Design review of a minibinder against a molybdate transport regulator

The target was a molybdate transport system regulatory protein from Bacteroidota, or possibly one domain of it.

Target sequence: MENLKIEGYIWLETTNGLKIGRGRAKLLNCIDKTGSIAAAAREIGIPYRKAWGMVKEMNEFSNTALVFKNLGGKNGGGAFLTKEGKKIVEKYKKINGQFILFKSNTL

The site had a helical part, including Ile37, Ala38, Ala41, Arg42, Tyr48, Arg49, Trp52 and Lys56, which offered aromatic surface and positive charge. It also took in Ser36, the strand residue Lys69, and a glycine-rich loop running from Asn70 to Gly78.

The starting binder had 66 residues: QELNKDDVVIEDIDDDSSDNYYPESVTYNSDGTYTVTYYKPNDSKKTATGYAEEDEDGPYVITIKN

Folding the sequences together gives this model.
């Protein structure tokens, strides 16, 4: 019998139909880490305008914004996760971690 | 007026890949221009000055002059 592996990926879906998979969760987590969409995009290695559009879409399709930008100033402002954004990142990390463990140990 | 750097996109008329520039700071100048620092994808850090225009659906666009 051949060796079998479980393959797949997961996403969370909001009531408005926004899908938060690995890519969007990684971006949110990196925004939380760096305090900037541009810095997060650079660290991940995706185009800045793509990351900007992803944040705009996530905020539009959530009942509560996931990313909040403060008013610009001396340092040009920043970006950070809202309470809801942090909850989604933490929930994705937990569920994805359980899925990875499930794939590794089920067969 | 002051802008959040994460509301800014840089357009370099001589580089059609400038949408990959990563703004690091933005400063409003008394002459109405903005000075931006940014990283290119090759990790070089640059500084340039230009005027900002608001895009209908998008971020403020700063067209840089060299």
């Amino acid at each position: 019998m051949e060796n079998l592996k479980i393959e797949g990926y997961i996403w969370l879906e909001t009531t408005n139909g926004l899908k938060i998979g690995r890519g969007r969760a990684k971006l949110l987590n990196c925004i939380d880490k760096t305090g900037s969409i541009a810095a997060a995009a650079r660290e991940i290695g995706i185009p800045y305008r793509k990351a900007w559009g992803m944040v705009k879409e996530m905020n539009e399709f959530s009942n509560t914004a996931l990313v909040f930008k403060n008013l610009g100033g001396k340092n040009g402002g920043g970006a950070f996760l809202t309470k809801e954004g942090k909850k989604i990142v933490e929930k994705y990390k937990k569920i994805n971690g359980q899925f990875i463990l499930f794939k590794s140990n089920t067969l | 007026q002051e802008l959040n750097k994460d509301d800014v996109v840089i357009e370099d008329i001589d580089d059609d890949s400038s949408d990959n520039y990563y703004p690091e700071s933005v400063t409003y100048n008394s002459d109405g221009t903005y000075t931006v620092t940014y990283y290119k994808p090759n990790d070089s850090k640059k500084t340039a000055t230009g005027y900002a225009e608001e895009d209908e659906d998008g971020p403020y666009v700063i067209t840089i002059k060299n």

All structures and binding effects described here were computed, and would need to be confirmed by experiment.

At the start, binder Asn4 and Lys5 hydrogen-bonded to the target's glycine-rich loop, while binder Asp6 engaged target Ser36, Ile37 and Ala38. Binder Tyr22 lay across the helical surface. The binder's Asp7, Asp43 and Asp55 formed salt bridges with target Lys69, Arg42 and Arg49, respectively. Each candidate was made from the running best and compared with it.

The first candidate, D7E/V26G/P59I, was predicted to be unfavorable for binding. Binder Asp7 had paired with target Lys69, Pro59 had rested on target Trp52, and Val26 had only grazed the glycine-rich loop. The variant could not be placed reliably on the target. A longer acid may have shifted the salt bridge, or glycine may have loosened a binder strand, but the replacements were not tested separately.

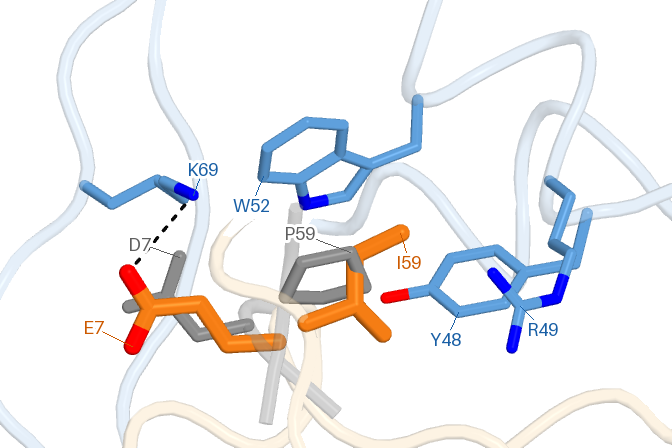
D7E and P59I are shown near target Tyr48, Arg49, Trp52 and Lys69, with old side chains in gray, new ones in orange and target residues in blue. These views use one predicted model apiece and draw its polar contacts as dashes; only those that persist from model to model count as bonds in the text.

The K5A/D19E/D57S variant was expected to bind less strongly than the starting design. Binder Lys5 had hydrogen-bonded to the backbone of target Gly76 and Gly77, Asp19 had touched target Arg49, and the backbone of Asp57 had bonded to target Lys56. No dependable complex emerged, so it was unclear which of these contacts, if any, accounted for the decline.

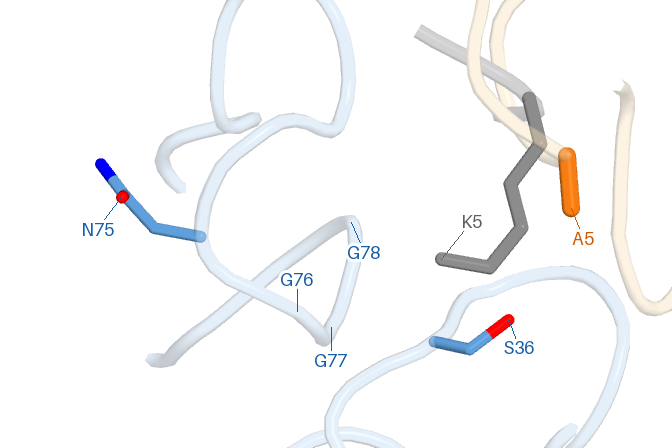
K5A is shown beside target Ser36 and Asn75 through Gly78.

The computed effect of D57F on binding, judged against the running best, was a large reduction. Binder Asp57 had reached target Lys56 through its backbone, a bond that phenylalanine could in principle have kept, yet the binder's placement became uncertain. A small acidic residue may have suited this loop and the nearby positive charge better than a bulky ring. The starting design was retained.

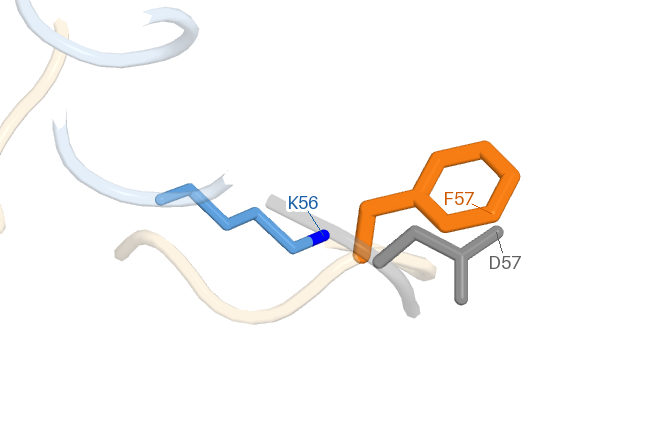
D57F is shown near target Lys56, with the variant laid onto the earlier design's pose.

Once K5F was introduced, the binder was predicted to bind the target far more tightly. The lysine's hydrogen bonds to target Gly76 and Gly77 gave way to packing against target Ser36, Gly77 and Gly78, and the backbone of Phe5 bonded to target Tyr48. Glycines leave the main chain exposed, so a flat ring plausibly covered this loop better than a flexible, charged side chain. Elsewhere, binder Asp6 met target Gly78, binder Asp19 made a main-chain hydrogen bond with target Tyr48, and binder Asn20 touched target Pro47. K5F was carried forward.

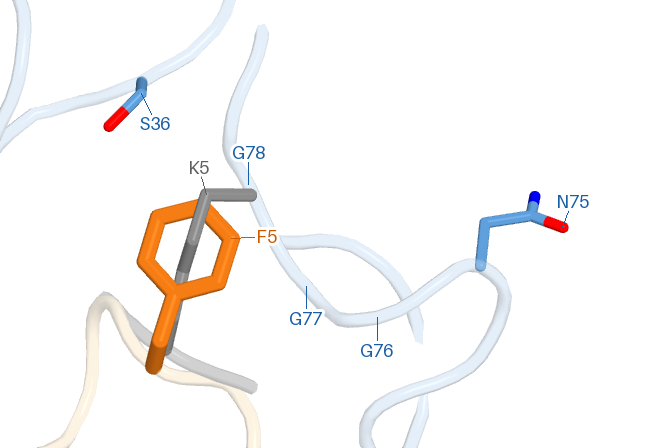
K5F is shown beside target Ser36 and Asn75 through Gly78.

With V9L/N42D/P59L installed, the design was modelled as a superior binder. Binder Leu9 kept valine's contacts with target Tyr48 and Arg49, while Leu59 reached target Arg49 as well as the Trp52 that proline had touched. Binder position 42 made no lasting contact in either form. Binder Asp7 gained a hydrogen bond to target Trp52 and Asp57 settled against target Trp52 and Lys56, although Asn20 left target Pro47. Fuller coverage around the tryptophan was a plausible reason for the gain, but no single replacement could be credited. All three joined K5F in the running best.

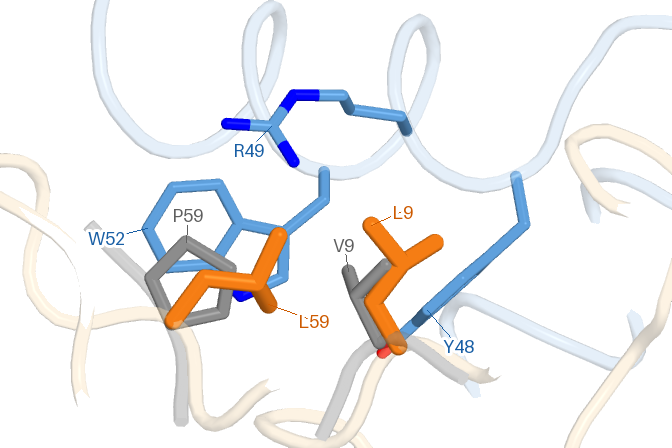
V9L and P59L are shown with target Tyr48, Arg49 and Trp52.

L3F/D6E/P23R was predicted to be strongly unfavorable for binding, and gave no reliable bound arrangement. Binder Asp6 had hydrogen-bonded to target Ser36 and the backbone of Ile37 and Ala38. Binder Pro23 had lain against target Ala38 and Tyr48, whereas Leu3 had been peripheral. Glutamate may have been too long for those hydrogen bonds, and arginine may have been unwelcome on an already basic surface.

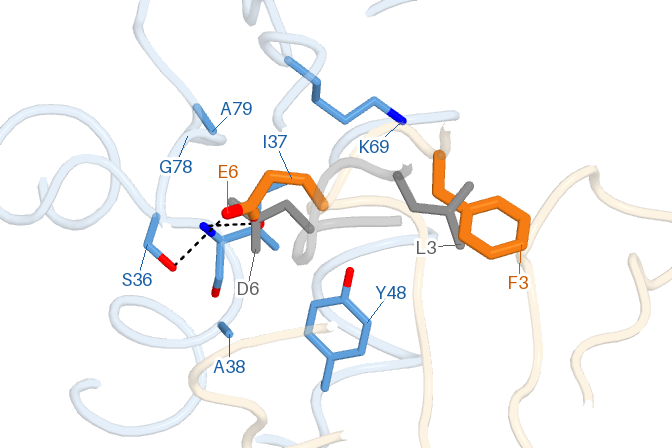
D6E and L3F are shown with target Ser36, Ile37, Ala38, Tyr48 and Lys69.

The L3I/N4D/P23V variant was expected to bind much less strongly, and its position on the target was unresolved. Binder Asn4 had hydrogen-bonded to the backbone of target Asn70 and Gly78. Aspartate has a similar shape but lacks the amide's hydrogen-bond donor, which could have mattered there. Losing the rigid binder proline beside target Tyr48, or altering binder Leu3, could also have contributed.

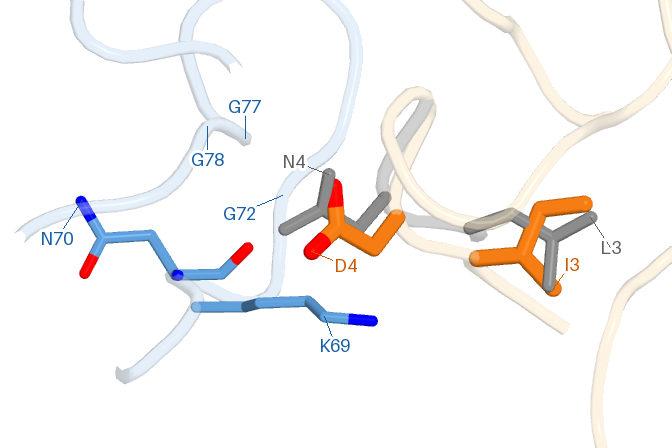
N4D and L3I are shown with target Lys69, Asn70, Gly72, Gly77 and Gly78.

Judged against the running best, the computed effect of D6S was a large reduction in binding. With serine, the binder had no well-defined placement. Binder Asp6 had sat where a target helix begins, at Ile37 and Ala38, and the exposed backbone amides at such a position generally favor a carboxylate. Serine, shorter and uncharged, probably could not serve the same role. This candidate showed that position 6 mattered by itself.

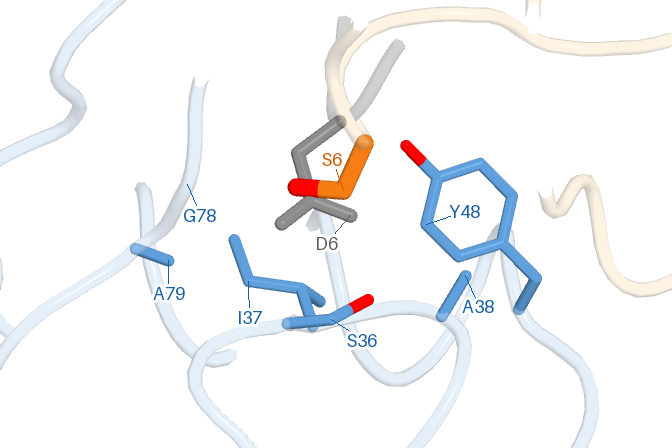
D6S is shown with target Ser36, Ile37, Ala38, Tyr48, Gly78 and Ala79.

Once D6Y was introduced, the binder was predicted to hold the target far more loosely. No trustworthy contacts could be assigned to the tyrosine. It removed the charge and was probably too large for the space aspartate had occupied among target Ser36, Ile37 and Gly78. Together with the serine result, this suggested that a hydroxyl was no substitute for the compact carboxylate.

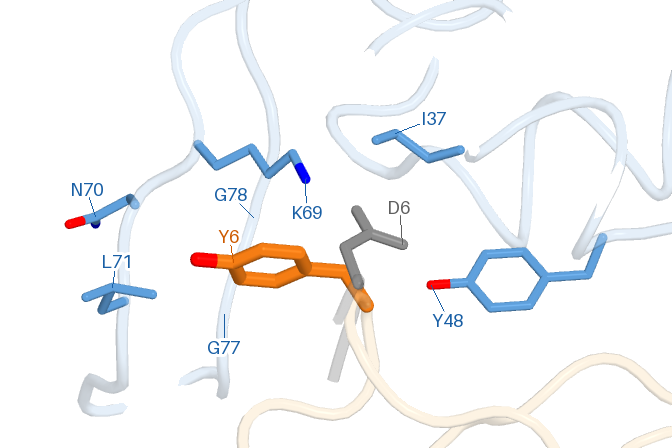
D6Y is shown with target Ile37, Tyr48, Lys69, Asn70, Gly77 and Gly78.

With Y39F/D57E/G58K installed, the design was modelled as an inferior binder. Binder Phe39 still leaned on target Arg42, Glu57 still touched target Trp52 and Lys56, and Lys58 skimmed that tryptophan as glycine had. The visible loss was between binder Leu59 and target Arg49. Replacing the two residues just before the leucine may have shifted it, though the contacts gave only a partial explanation.

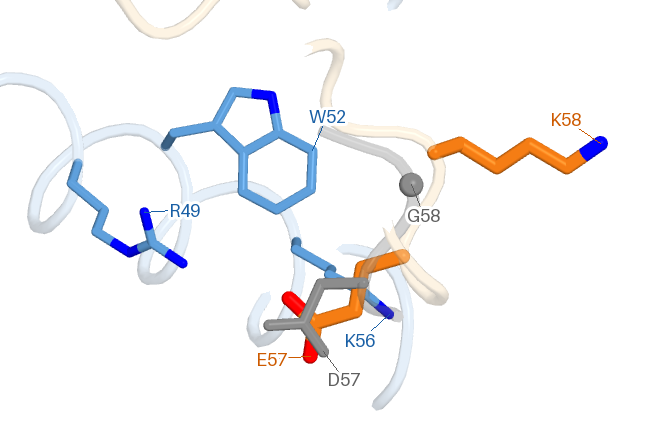
D57E and G58K are shown with target Arg49, Trp52 and Lys56.

N4T/D7A/L9Y was computed to be highly unfavorable for binding, and no convincing complex formed. Alanine removed the binder carboxylate that had paired with target Lys69 and hydrogen-bonded to target Trp52. Threonine replaced the amide that had held the glycine-rich loop, and tyrosine added bulk where leucine had met target Tyr48 and Arg49. Any of these could have been responsible.

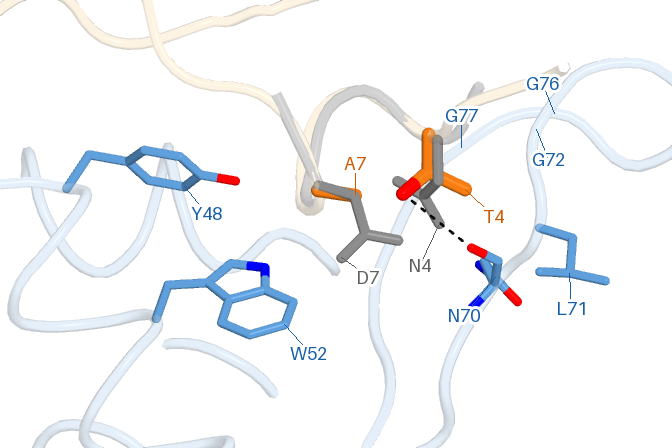
N4T and D7A are shown with target Tyr48, Trp52, Asn70, Gly76 and Gly77.

The L3Y variant was expected to bind far less strongly. Binder Leu3 had only brushed target Gly72 and Gly73, and tyrosine made similarly faint contact with target Gly72 and Gly76. Binder Asp57 even gained a salt bridge to target Arg49. The contacts did not explain this result, which cautioned against treating a peripheral position as free to change.

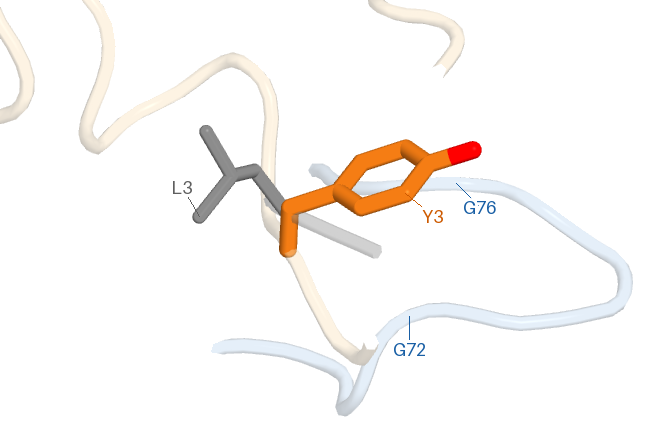
L3Y is shown near target Gly72 and Gly76.

The predicted effect of Y22V, relative to the running best, was a large reduction in binding. Binder Tyr22 had spanned target Ala38, Ala41, Arg42 and Tyr48 while hydrogen-bonding to the backbone of target Ile46. The valine variant found no assured position. Valine has neither the reach of the ring nor its hydroxyl, so the binder probably lost an anchor on the helical surface.

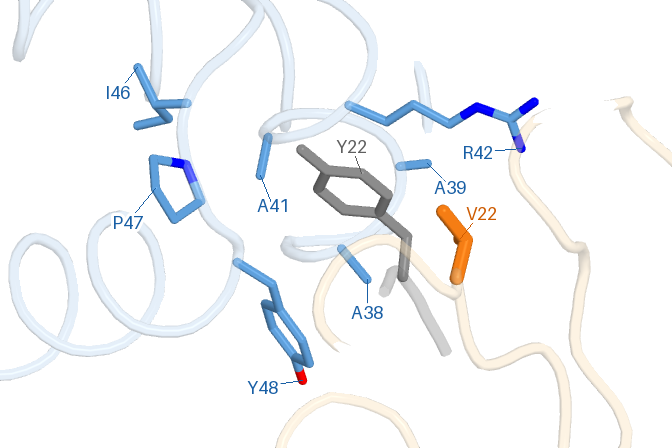
Y22V is shown with target Ala38, Ala41, Arg42, Ile46 and Tyr48.

Once F5K/D43G/L59F was introduced, the binder was modelled as binding much more loosely. Binder Lys5 resumed its hydrogen bonds to target Gly76 and Gly77 in place of the ring's packing, and Gly43 gave up the salt bridge to target Arg42. Binder Phe59 added contact with target Tyr48, and Asn4 traded target Gly77 for Lys69. Binder Asp6 lost its contact with target Gly78, and Asp7 its bond to target Trp52. The earlier K5F result suggested that the reversion was costly, though the other replacements may have added to the loss.

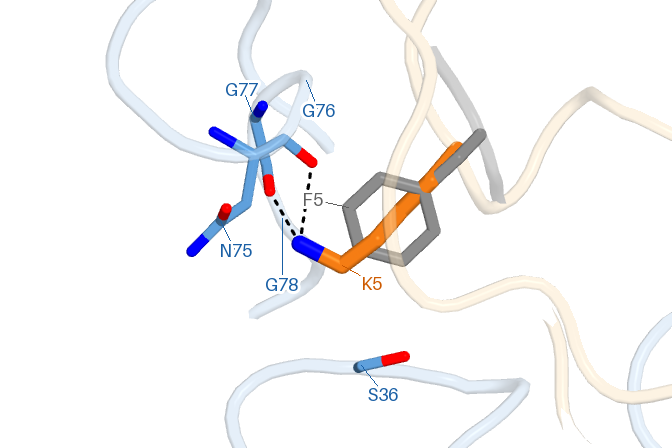
F5K is shown beside target Ser36 and Asn75 through Gly78.

With N4M/L9F/L59V installed, the design was predicted to be a far inferior binder, and its bound orientation was uncertain. Methionine could not reproduce the side-chain hydrogen bonds from binder Asn4 to target Asn70 and Gly78. The two binder leucines beside target Arg49 also changed, one growing and one shrinking, which may have spoiled their fit.

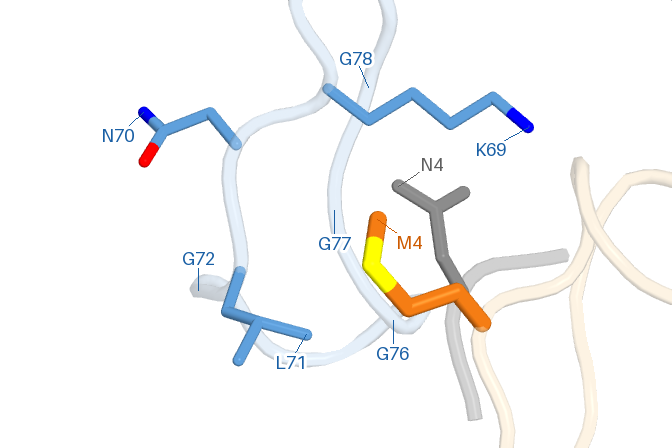
N4M is shown with target Lys69 through Gly72 and Gly76 through Gly78.

F5L/D43E/L59W was computed to be very unfavorable for binding, leaving no interface that could be read with confidence. Leucine kept binder position 5 hydrophobic but lacked the flat face that had covered the target's glycines. Glutamate lengthened the partner of target Arg42, and tryptophan may have crowded target Arg49 and Trp52. Their individual effects remained unknown.

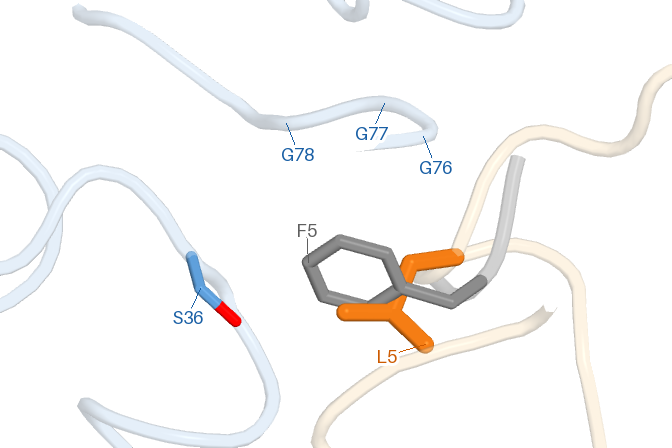
F5L is shown with target Ser36, Gly76, Gly77 and Gly78.

The N4M/D6L/G58E variant was expected to bind much less strongly, and could not be positioned with any certainty. Binder Asn4 and Asp6 both became nonpolar, probably leaving target backbone groups without their hydrogen-bond partners. This agreed with the other candidates altered at those positions, although replacing binder Gly58, at the edge of target Trp52, could also have played a part.

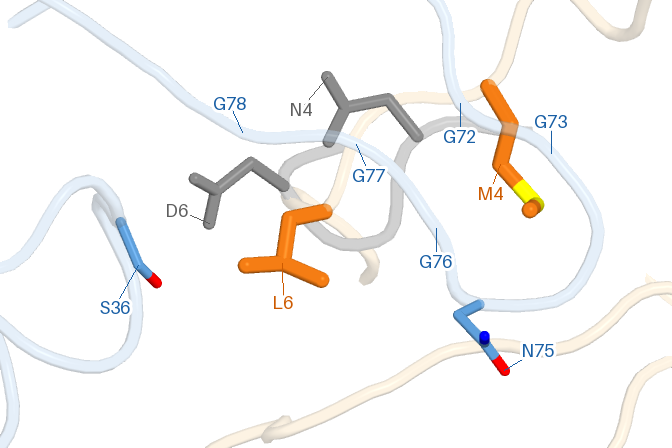
D6L and N4M are shown with target Ser36, Gly72, Gly73 and Asn75 through Gly78.

The best design overall carried K5F/V9L/N42D/P59L. It was predicted to bind far better than the starting design, and its interface was modelled with confidence.

Final sequence: QELNFDDVLIEDIDDDSSDNYYPESVTYNSDGTYTVTYYKPDDSKKTATGYAEEDEDGLYVITIKN

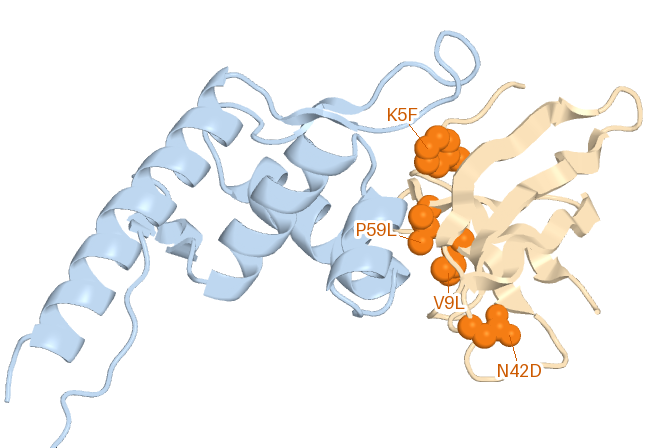
The whole final complex is shown with the target in pale blue, the binder in pale orange and the side chains that differ from the start as orange spheres.

The predictions favored a binder loop combining an aromatic ring with short polar side chains. Binder Phe5 covered target Ser36 and the glycine-rich loop, and binder Asp6 held the start of the neighboring target helix. Farther along the binder, Tyr22 supplied broad packing and a hydrogen bond on the helical surface. These three had the clearest support, because each position was tested alone.

Less direct evidence, from combined replacements, favored an amide at binder position 4 for the target's loop backbone, leucines at binder positions 9 and 59 around target Tyr48, Arg49 and Trp52, and proline at binder position 23. The best model also kept binder Asp7, Asp43 and Asp55 opposite target Lys69, Arg42 and Arg49, though Asp55 was never varied. The predictions argued against replacing binder Asp6, shrinking Tyr22, giving up the ring at position 5, or introducing tyrosine at position 3 or phenylalanine at position 57.